# Side-chain choices in a minibinder against a DUF2199 protein

The target is a bacterial DUF2199 domain-containing protein.

Target sequence: MTFSFLCRSCGETHTGMPSFGADAPWLYEQMAPAERAARCQLDSDACIVDEEHCFVRATIDIPVHGHDEPFSWGVWVSLSGDSFDAWDACFNDAKRAHIGPFFGWLSTPLCVYPDTLNLKTRVHLRDDGVRPSIELEPTEHPLAVEQRDGITVERVAELYARLMHGG

Starting minibinder: SMTRLEKRIEHLVQILEGLLATDSQDPEAGAILDFLRANAEPARRLALLEKARDAGNEGVTDDALEEARRRAQ

In silico complex, binder last:
Amino acid sequence: MTFSFLCRSCGETHTGMPSFGADAPWLYEQMAPAERAARCQLDSDACIVDEEHCFVRATIDIPVHGHDEPFSWGVWVSLSGDSFDAWDACFNDAKRAHIGPFFGWLSTPLCVYPDTLNLKTRVHLRDDGVRPSIELEPTEHPLAVEQRDGITVERVAELYARLMHGG
Amino acid sequence: SMTRLEKRIEHLVQILEGLLATDSQDPEAGAILDFLRANAEPARRLALLEKARDAGNEGVTDDALEEARRRAQ
Repeated sequence: MTFSFLCRSCGETHTGMPSFGADAPWLYEQMAPAERAARCQLDSDACIVDEEHCFVRATIDIPVHGHDEPFSWGVWVSLSGDSFDAWDACFNDAKRAHIGPFFGWLSTPLCVYPDTLNLKTRVHLRDDGVRPSIELEPTEHPLAVEQRDGITVERVAELYARLMHGG
Repeated sequence: SMTRLEKRIEHLVQILEGLLATDSQDPEAGAILDFLRANAEPARRLALLEKARDAGNEGVTDDALEEARRRAQ
């Protein structure tokens, strides 16, 4: 069954679960290009700043009522140096879901929510090269509530309209 | 002991070598080679570019190889 929804902003029906992702952690994004080159190493899945601050690429998966496929945010999470080293040491392992979880801090602002920076998370590694999923600490922050309770297809359409159409 | 960056480089090289053996055109191979340009020893980067070219990665141009050879001198 193909997931689809009606975008109320443009009136078109879209197929497939939408997803949105950040290419780097917020600390990196704040820097000018020369500063990035001097202070950072960024690859597809990891960022190291000042040889000290460590970030990994992850997803926030949010259940969608009535559907097997979640709505996902592509995000970055900061880890302690020890947790980063453990994540990196098993990066190539097909079976790694038993390692962790790690404690981490959300390092991607998501504009459709109140301040998401530094929300506390547990970072769960996943087998077969799948990027880690993060579980937000169960607070009353709207993102944490949505992850915990799930969202409707109408909420997915609302998020899509805000992100793609300026709303 | 190895630094955090050096360990990360080694893991990315392992991924690159696996990609070159199974799907040499995977865009991630190009992304790893780009990362290595700034972060790996020049002679090592050259060796990996040559391996990628030999495996058939079309993203490794003659210009990239020439530049890598100059840097490795």

All structures and binding effects here are computed predictions, and none has been measured.

## 1. E28N and F35Y

The first candidate makes binder substitutions E28N and F35Y, and its predicted hold on the target is far looser than the starting design's. Both sit in helix 2, where E28 hydrogen-bonds to target S44 near the like-charged D45, and F35 lies against target Q41, L42 and D43. Removing the charge sounds helpful, but the variant has no reliable bound model to show what either substitution does. The starting design stays.

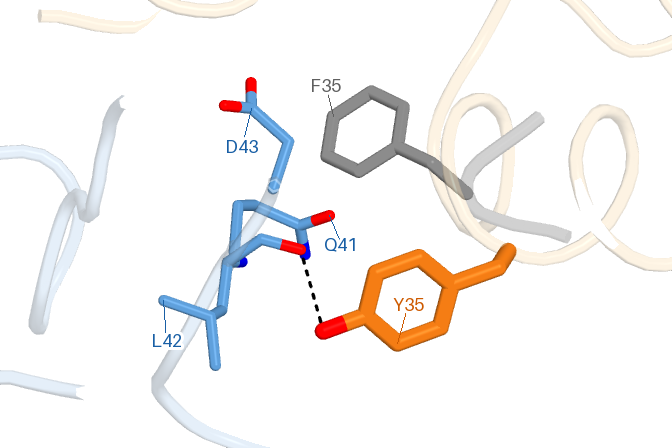
F35Y beside target Q41, L42 and D43, with the old side chain in gray, the new one in orange and the target in blue. Dashes in these pictures mark polar contacts in a single prediction; the discussion ignores those that don't recur across predictions.

## 2. I15W and A38P

The predicted effect of I15W with A38P on binding is strongly negative. Binder I15, in helix 1, rests on target F91 and N92, while binder A38 makes no lasting contact. Tryptophan may be too bulky, or proline may disrupt helix 2, but the new complex is too uncertain to tell. Neither is kept.

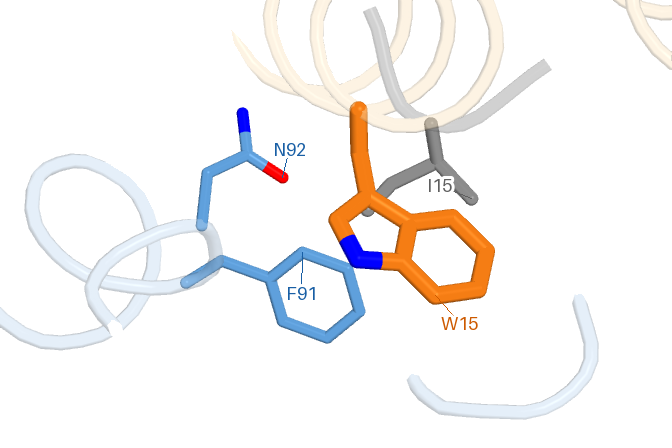
I15W beside target F91 and N92.

## 3. L5H and Q14L

Introduce L5H and Q14L and you get a steep decline in predicted binding. In the starting helix 1, L5 leans on target Q41 and Q14 hydrogen-bonds to target N92. A leucine side chain cannot make that bond, although without a dependable pose the histidine is equally suspect. Both are dropped.

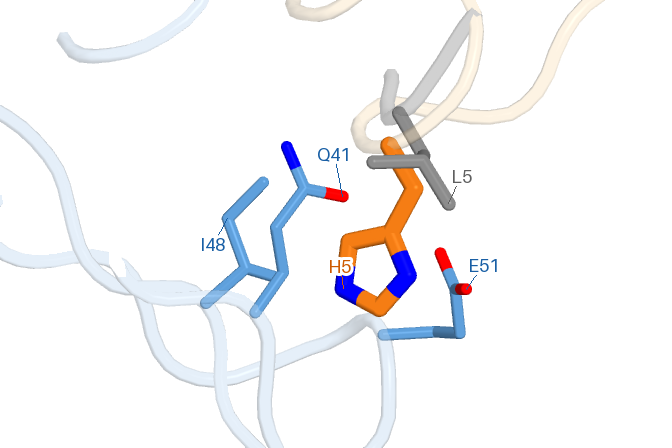
L5H with target Q41, I48 and E51.

## 4. R4H and L19I

With R4H and L19I in helix 1, the binder is predicted to fall far short of the best design so far. Binder L19 has no regular target partner, whereas R4 lies across target I48, C54, G81 and F84 and forms a salt bridge with D85. Histidine is shorter and mostly neutral, so it plausibly cannot do both jobs, though its placement is unresolved. The pair is discarded.

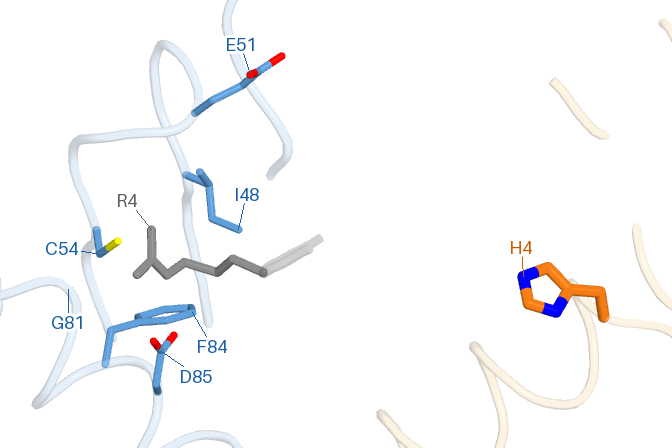
R4H overlaid on the earlier pose, near target I48, C54, F84 and D85.

## 5. F35V

In silico, F35V should sharply lower affinity for the target. No convincing complex emerges, and this time a single substitution is responsible. Valine probably cannot cover target Q41, L42 and D43 as the ring does, and its branched shape is less suited to a helix. The binder keeps F35.

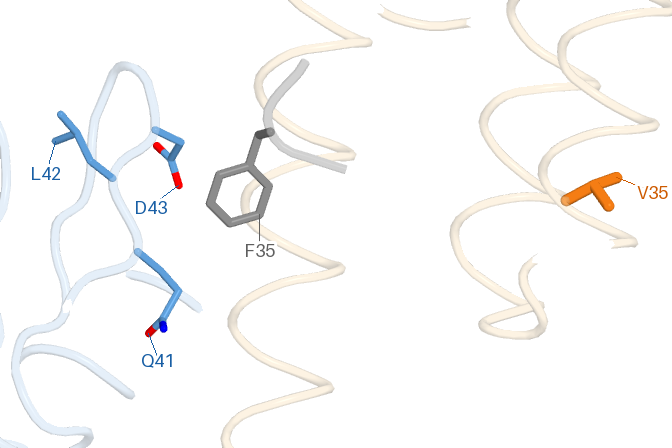
F35V overlaid on the earlier pose, beside target Q41, L42 and D43.

## 6. R4Y and H11A

Next to the best design so far, the R4Y and H11A candidate is predicted to bind much worse. Binder H11, in helix 1, hydrogen-bonds to both the side chain and backbone of target D88. Alanine cannot replace those bonds, and tyrosine lacks R4's charge for pairing with target D85. Either loss could matter, and the variant has no trustworthy pose. Neither carries forward.

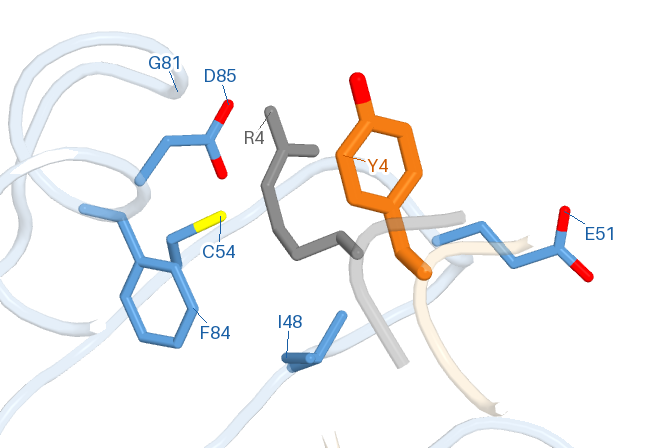
R4Y superimposed on the earlier pose, near target I48, F84 and D85.

## 7. L5N and R8Y

The substitutions are L5N and R8Y, and the modelled hold is far looser. Binder R8, in helix 1, bridges target D43 and D88 while touching A46, W87 and F91. Tyrosine would leave both acids without that positive partner, a likely cost. Binder L5's contact with target Q41 may suffer too, but the new geometry is uncertain. Both are set aside.

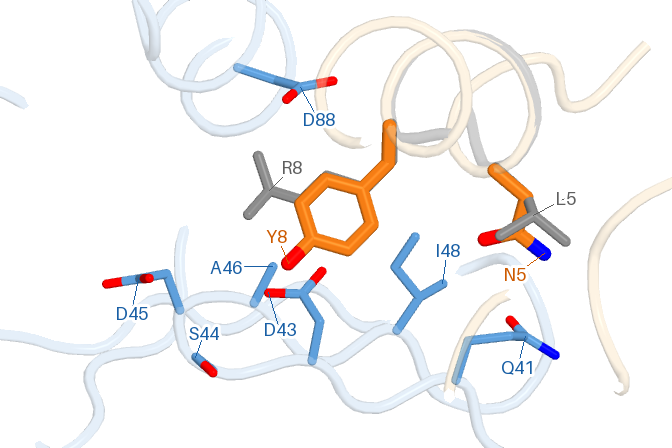
R8Y and L5N overlaid on the earlier pose, near target Q41, D43, A46 and D88.

## 8. R4Q and I15Q

The computed effect of R4Q plus I15Q on binding is heavily negative. Glutamine removes the charge facing target D85 at one site and the hydrophobic surface facing target F91 at the other. The prediction settles on no clear pose, and the two effects cannot be separated. The starting design still leads.

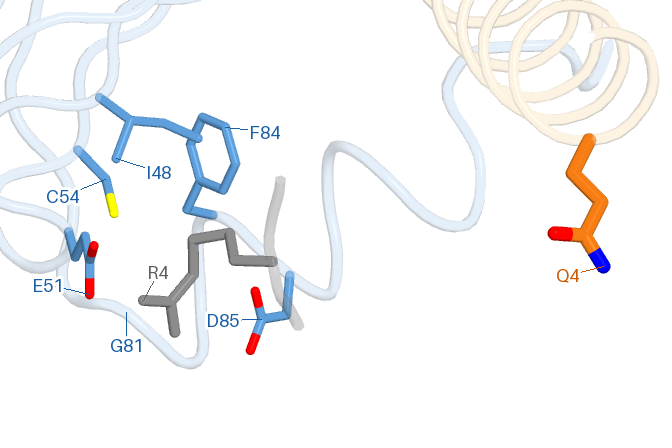
R4Q superimposed on the earlier pose, near target G81, F84 and D85.

## 9. G18R

Introduce G18R and you get an improvement in predicted binding. The glycine in helix 1 has no steady partner, and the arginine only grazes target N92, so contacts explain little. Replacing a flexible glycine may stabilize the helix, and positive charge may suit this acidic surface. G18R is carried forward.

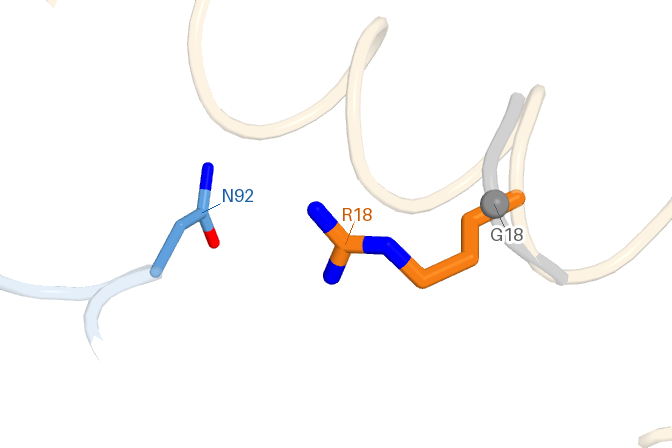
G18R beside target N92.

## 10. H11K

With H11K in place, the binder is expected to bind far more weakly than the best design so far. Lysine looks like a natural partner for target D88, yet no credible complex results. Histidine's compact ring may position its bonds to that residue's side chain and backbone in a way a flexible amine cannot. The binder retains H11.

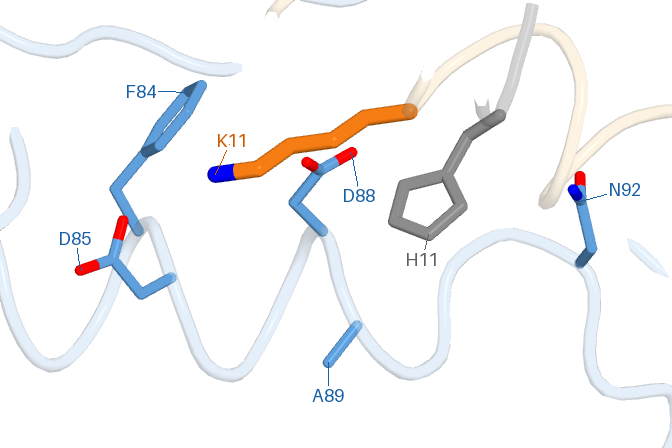
H11K overlaid on the earlier pose, near target D85, D88, A89 and N92.

## 11. I15R and S24P

In silico, I15R with S24P should raise affinity. Like isoleucine, R15 rests on target F91, but it adds hydrogen bonds to that residue's backbone and to target N92. Binder R18 now bonds to the backbone of target N92, while binder E28 loses its bond to target S44.

Binder position 24 is in a loop, with no lasting contact before or after. The new bonds are the likelier explanation, though proline could help by stiffening the loop. Both substitutions join the best design so far.

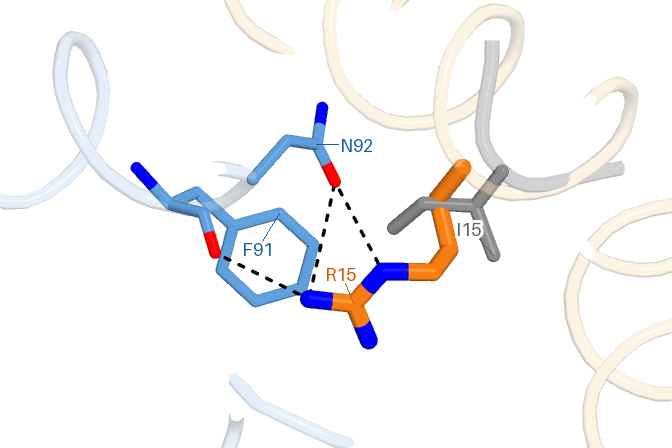
I15R with target F91 and N92.

## 12. L12N and F35M

Compared with the best design so far, the L12N and F35M candidate has much weaker predicted binding. In helix 1, asparagine swaps leucine's packing on target D43 for a hydrogen bond. Binder M35 still reaches target D43 but gives up Q41 and L42, and binder R4 loses target I48. Reduced coverage may outweigh the new bond, although neither substitution is isolated here. The pair is dropped.

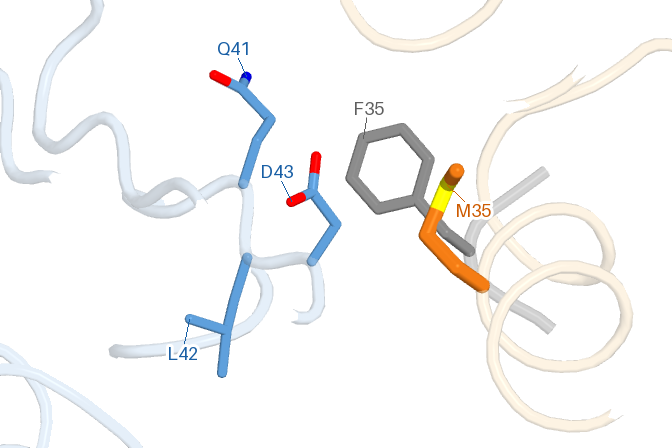
F35M beside target Q41, L42 and D43.

## 13. L12M

Here the substitution is L12M, and the predicted hold is looser. Methionine keeps the contact with target D43 and extends to F91, but binder R4 and F35 part from target I48 and Q41, respectively. Fitting the longer side chain may disturb packing elsewhere, and it is not adopted.

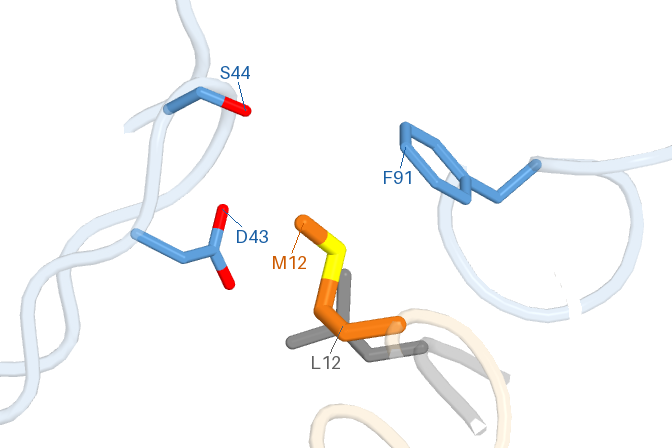
L12M with target D43, S44 and F91.

## 14. H11Y

The predicted effect of H11Y on binding is roughly neutral. Tyrosine gives up histidine's hydrogen bonds to target D88 but lies against both D88 and A89, and its backbone still bonds to target N92. Extra packing may offset the lost bonds. Taken with H11K, this suggests a ring matters more here than positive charge. With no clear gain, histidine stays.

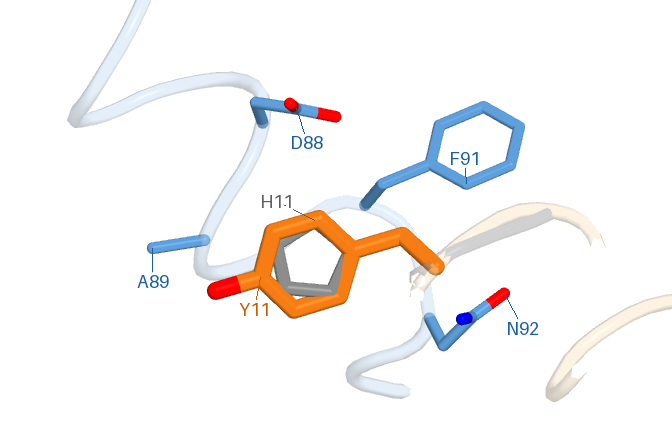
H11Y among target D88, A89, F91 and N92.

## 15. L5Q and L12N

Introduce L5Q with L12N and predicted binding improves. Where leucine touches only target Q41, binder Q5 also reaches I48 and E51 and uses its own backbone to bond to Q41. Binder N12 both packs against and hydrogen-bonds to target D43. Elsewhere, binder R4 trades target I48 for a bond to the backbone of G81, binder R8 gains target F84, and binder N39 meets target Q41.

Amides seem to suit this polar patch, though the credit belongs to the pair. The result also points toward F35M as the liability in candidate 12. L5Q and L12N are carried forward.

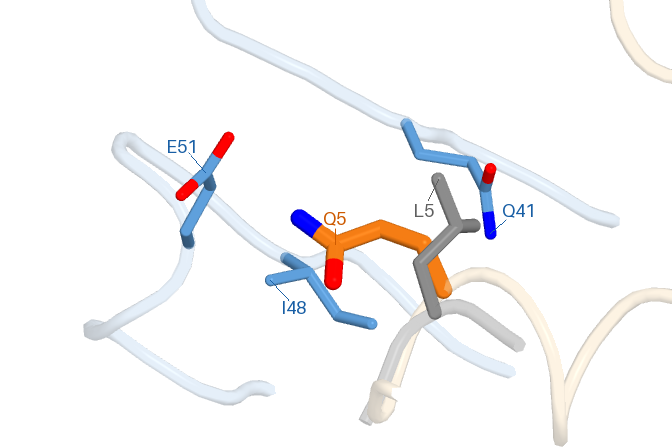
L5Q beside target Q41, I48 and E51.

## 16. R15Q

With R15Q in place, the binder is predicted to trail the best design so far by a wide margin. Glutamine merely brushes target N92, losing arginine's hydrogen bonds and its packing on target F91. Other contacts go too: binder Q5 with target E51, binder R8 with target F91, and a bond from binder H11 to target D88. Arginine's reach may help seat the whole helix, and it stays.

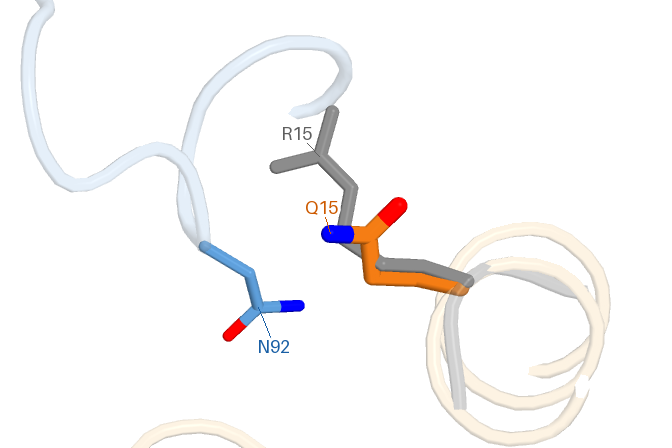
R15Q near target N92, with the old binder overlaid on the new pose.

## 17. N12L and Q14E

By computation, N12L with Q14E should greatly lower affinity. Restoring leucine removes the side chain that bonds to target D43. Glutamate replaces an amide that bonds to target N92 and brings negative charge toward an acidic face. Either could hurt, but the pose is too doubtful to confirm a cause, and neither is kept.

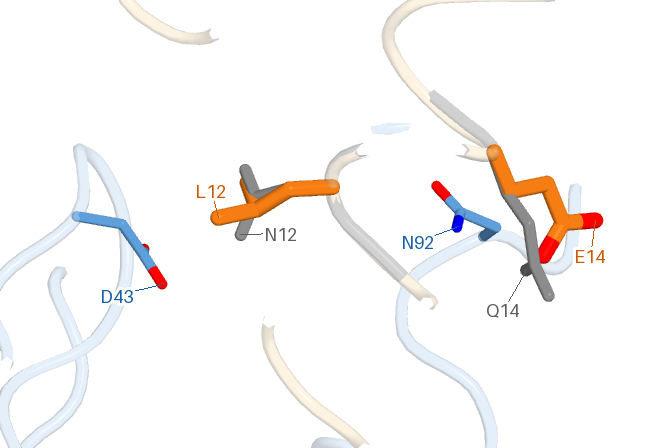
N12L and Q14E overlaid on the earlier pose, beside target D43 and N92.

## 18. R8M

Next to the best design so far, the R8M candidate is modelled as binding far worse. Methionine settles against target Q41, L42, D43 and A46, abandoning the salt bridges and the aromatic contacts. Binder R4 and Q5 also lose hydrogen bonds, although binder E28 regains its bond to target S44. Packing alone apparently cannot replace a positive charge between target D43 and D88. The arginine remains.

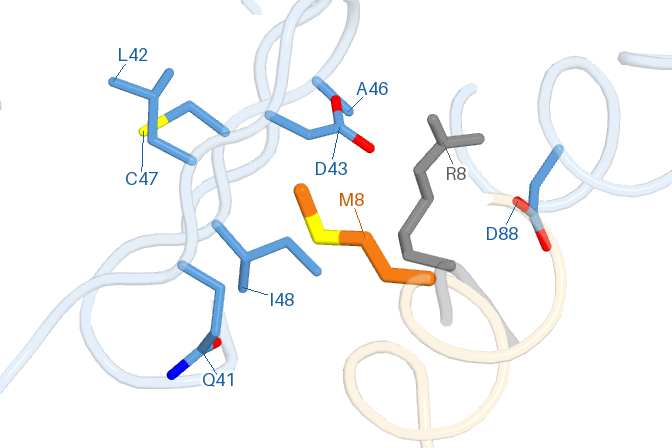
R8M among target Q41, L42, D43, A46 and D88.

## 19. I9V and N39G

The substitutions are I9V and N39G, and the predicted hold is much looser. Binder I9 in helix 1 skims target Q41, and binder N39 in helix 2 rests on it, but neither replacement keeps a stable contact. The binder shifts, its Q5 leaving target I48 and E51 and its R8 leaving target F84. Smaller side chains may remove support, or glycine may loosen helix 2. Both are dropped.

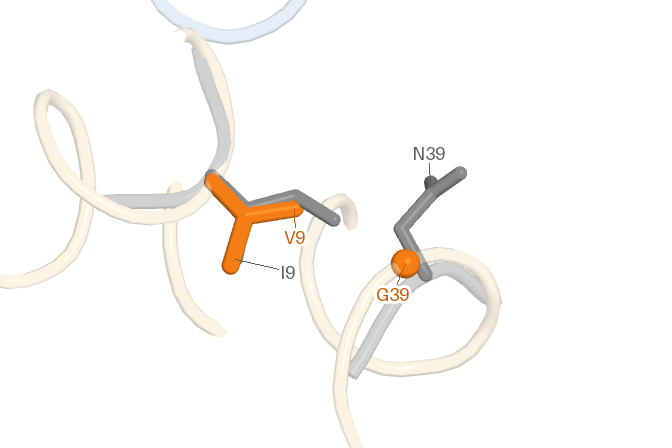
N39G and I9V, with the old binder overlaid on the new pose.

## What the predictions favor

The best design overall is candidate 15, which carries L5Q, L12N, I15R, G18R and S24P. Its interface is confidently modelled, and its predicted binding is far better than the starting design's.

Final sequence: SMTRQEKRIEHNVQRLERLLATDPQDPEAGAILDFLRANAEPARRLALLEKARDAGNEGVTDDALEEARRRAQ

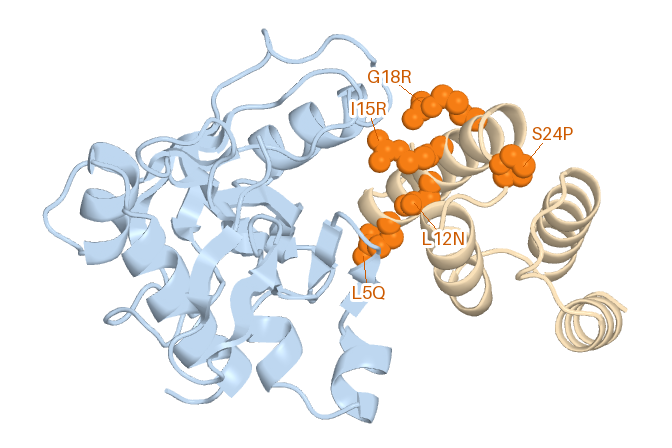
The final complex, with the target in pale blue, the binder in pale orange and side chains that differ from the start as orange spheres.

The predictions favor a helix 1 that meets this acidic, partly aromatic surface with arginines, which offer charge, hydrogen bonds and packing at once. Binder R8 pairs with target D43 and D88, and binder R15 engages target F91 and N92. Single substitutions support both. Binder R4 pairs with target D85, though its replacements all come with a second substitution. Arginine is also preferred to glycine at binder position 18.

Between the arginines, the models favor a histidine or tyrosine ring at binder position 11, over target D88. Amides at binder positions 5, 12 and 14 suit target Q41, D43 and N92, respectively, on evidence from paired substitutions. In helix 2, the preferred arrangement has F35 across target Q41 to D43, with binder N39 alongside. The contribution of binder P24 is unresolved.

The predictions argue against methionine at binder position 8 or 12, lysine at 11, glutamine at 15 and valine at 35. More tentatively, they discourage other replacements of binder F35, removing R4, adding an acid at 14, and putting proline or glycine into helix 2.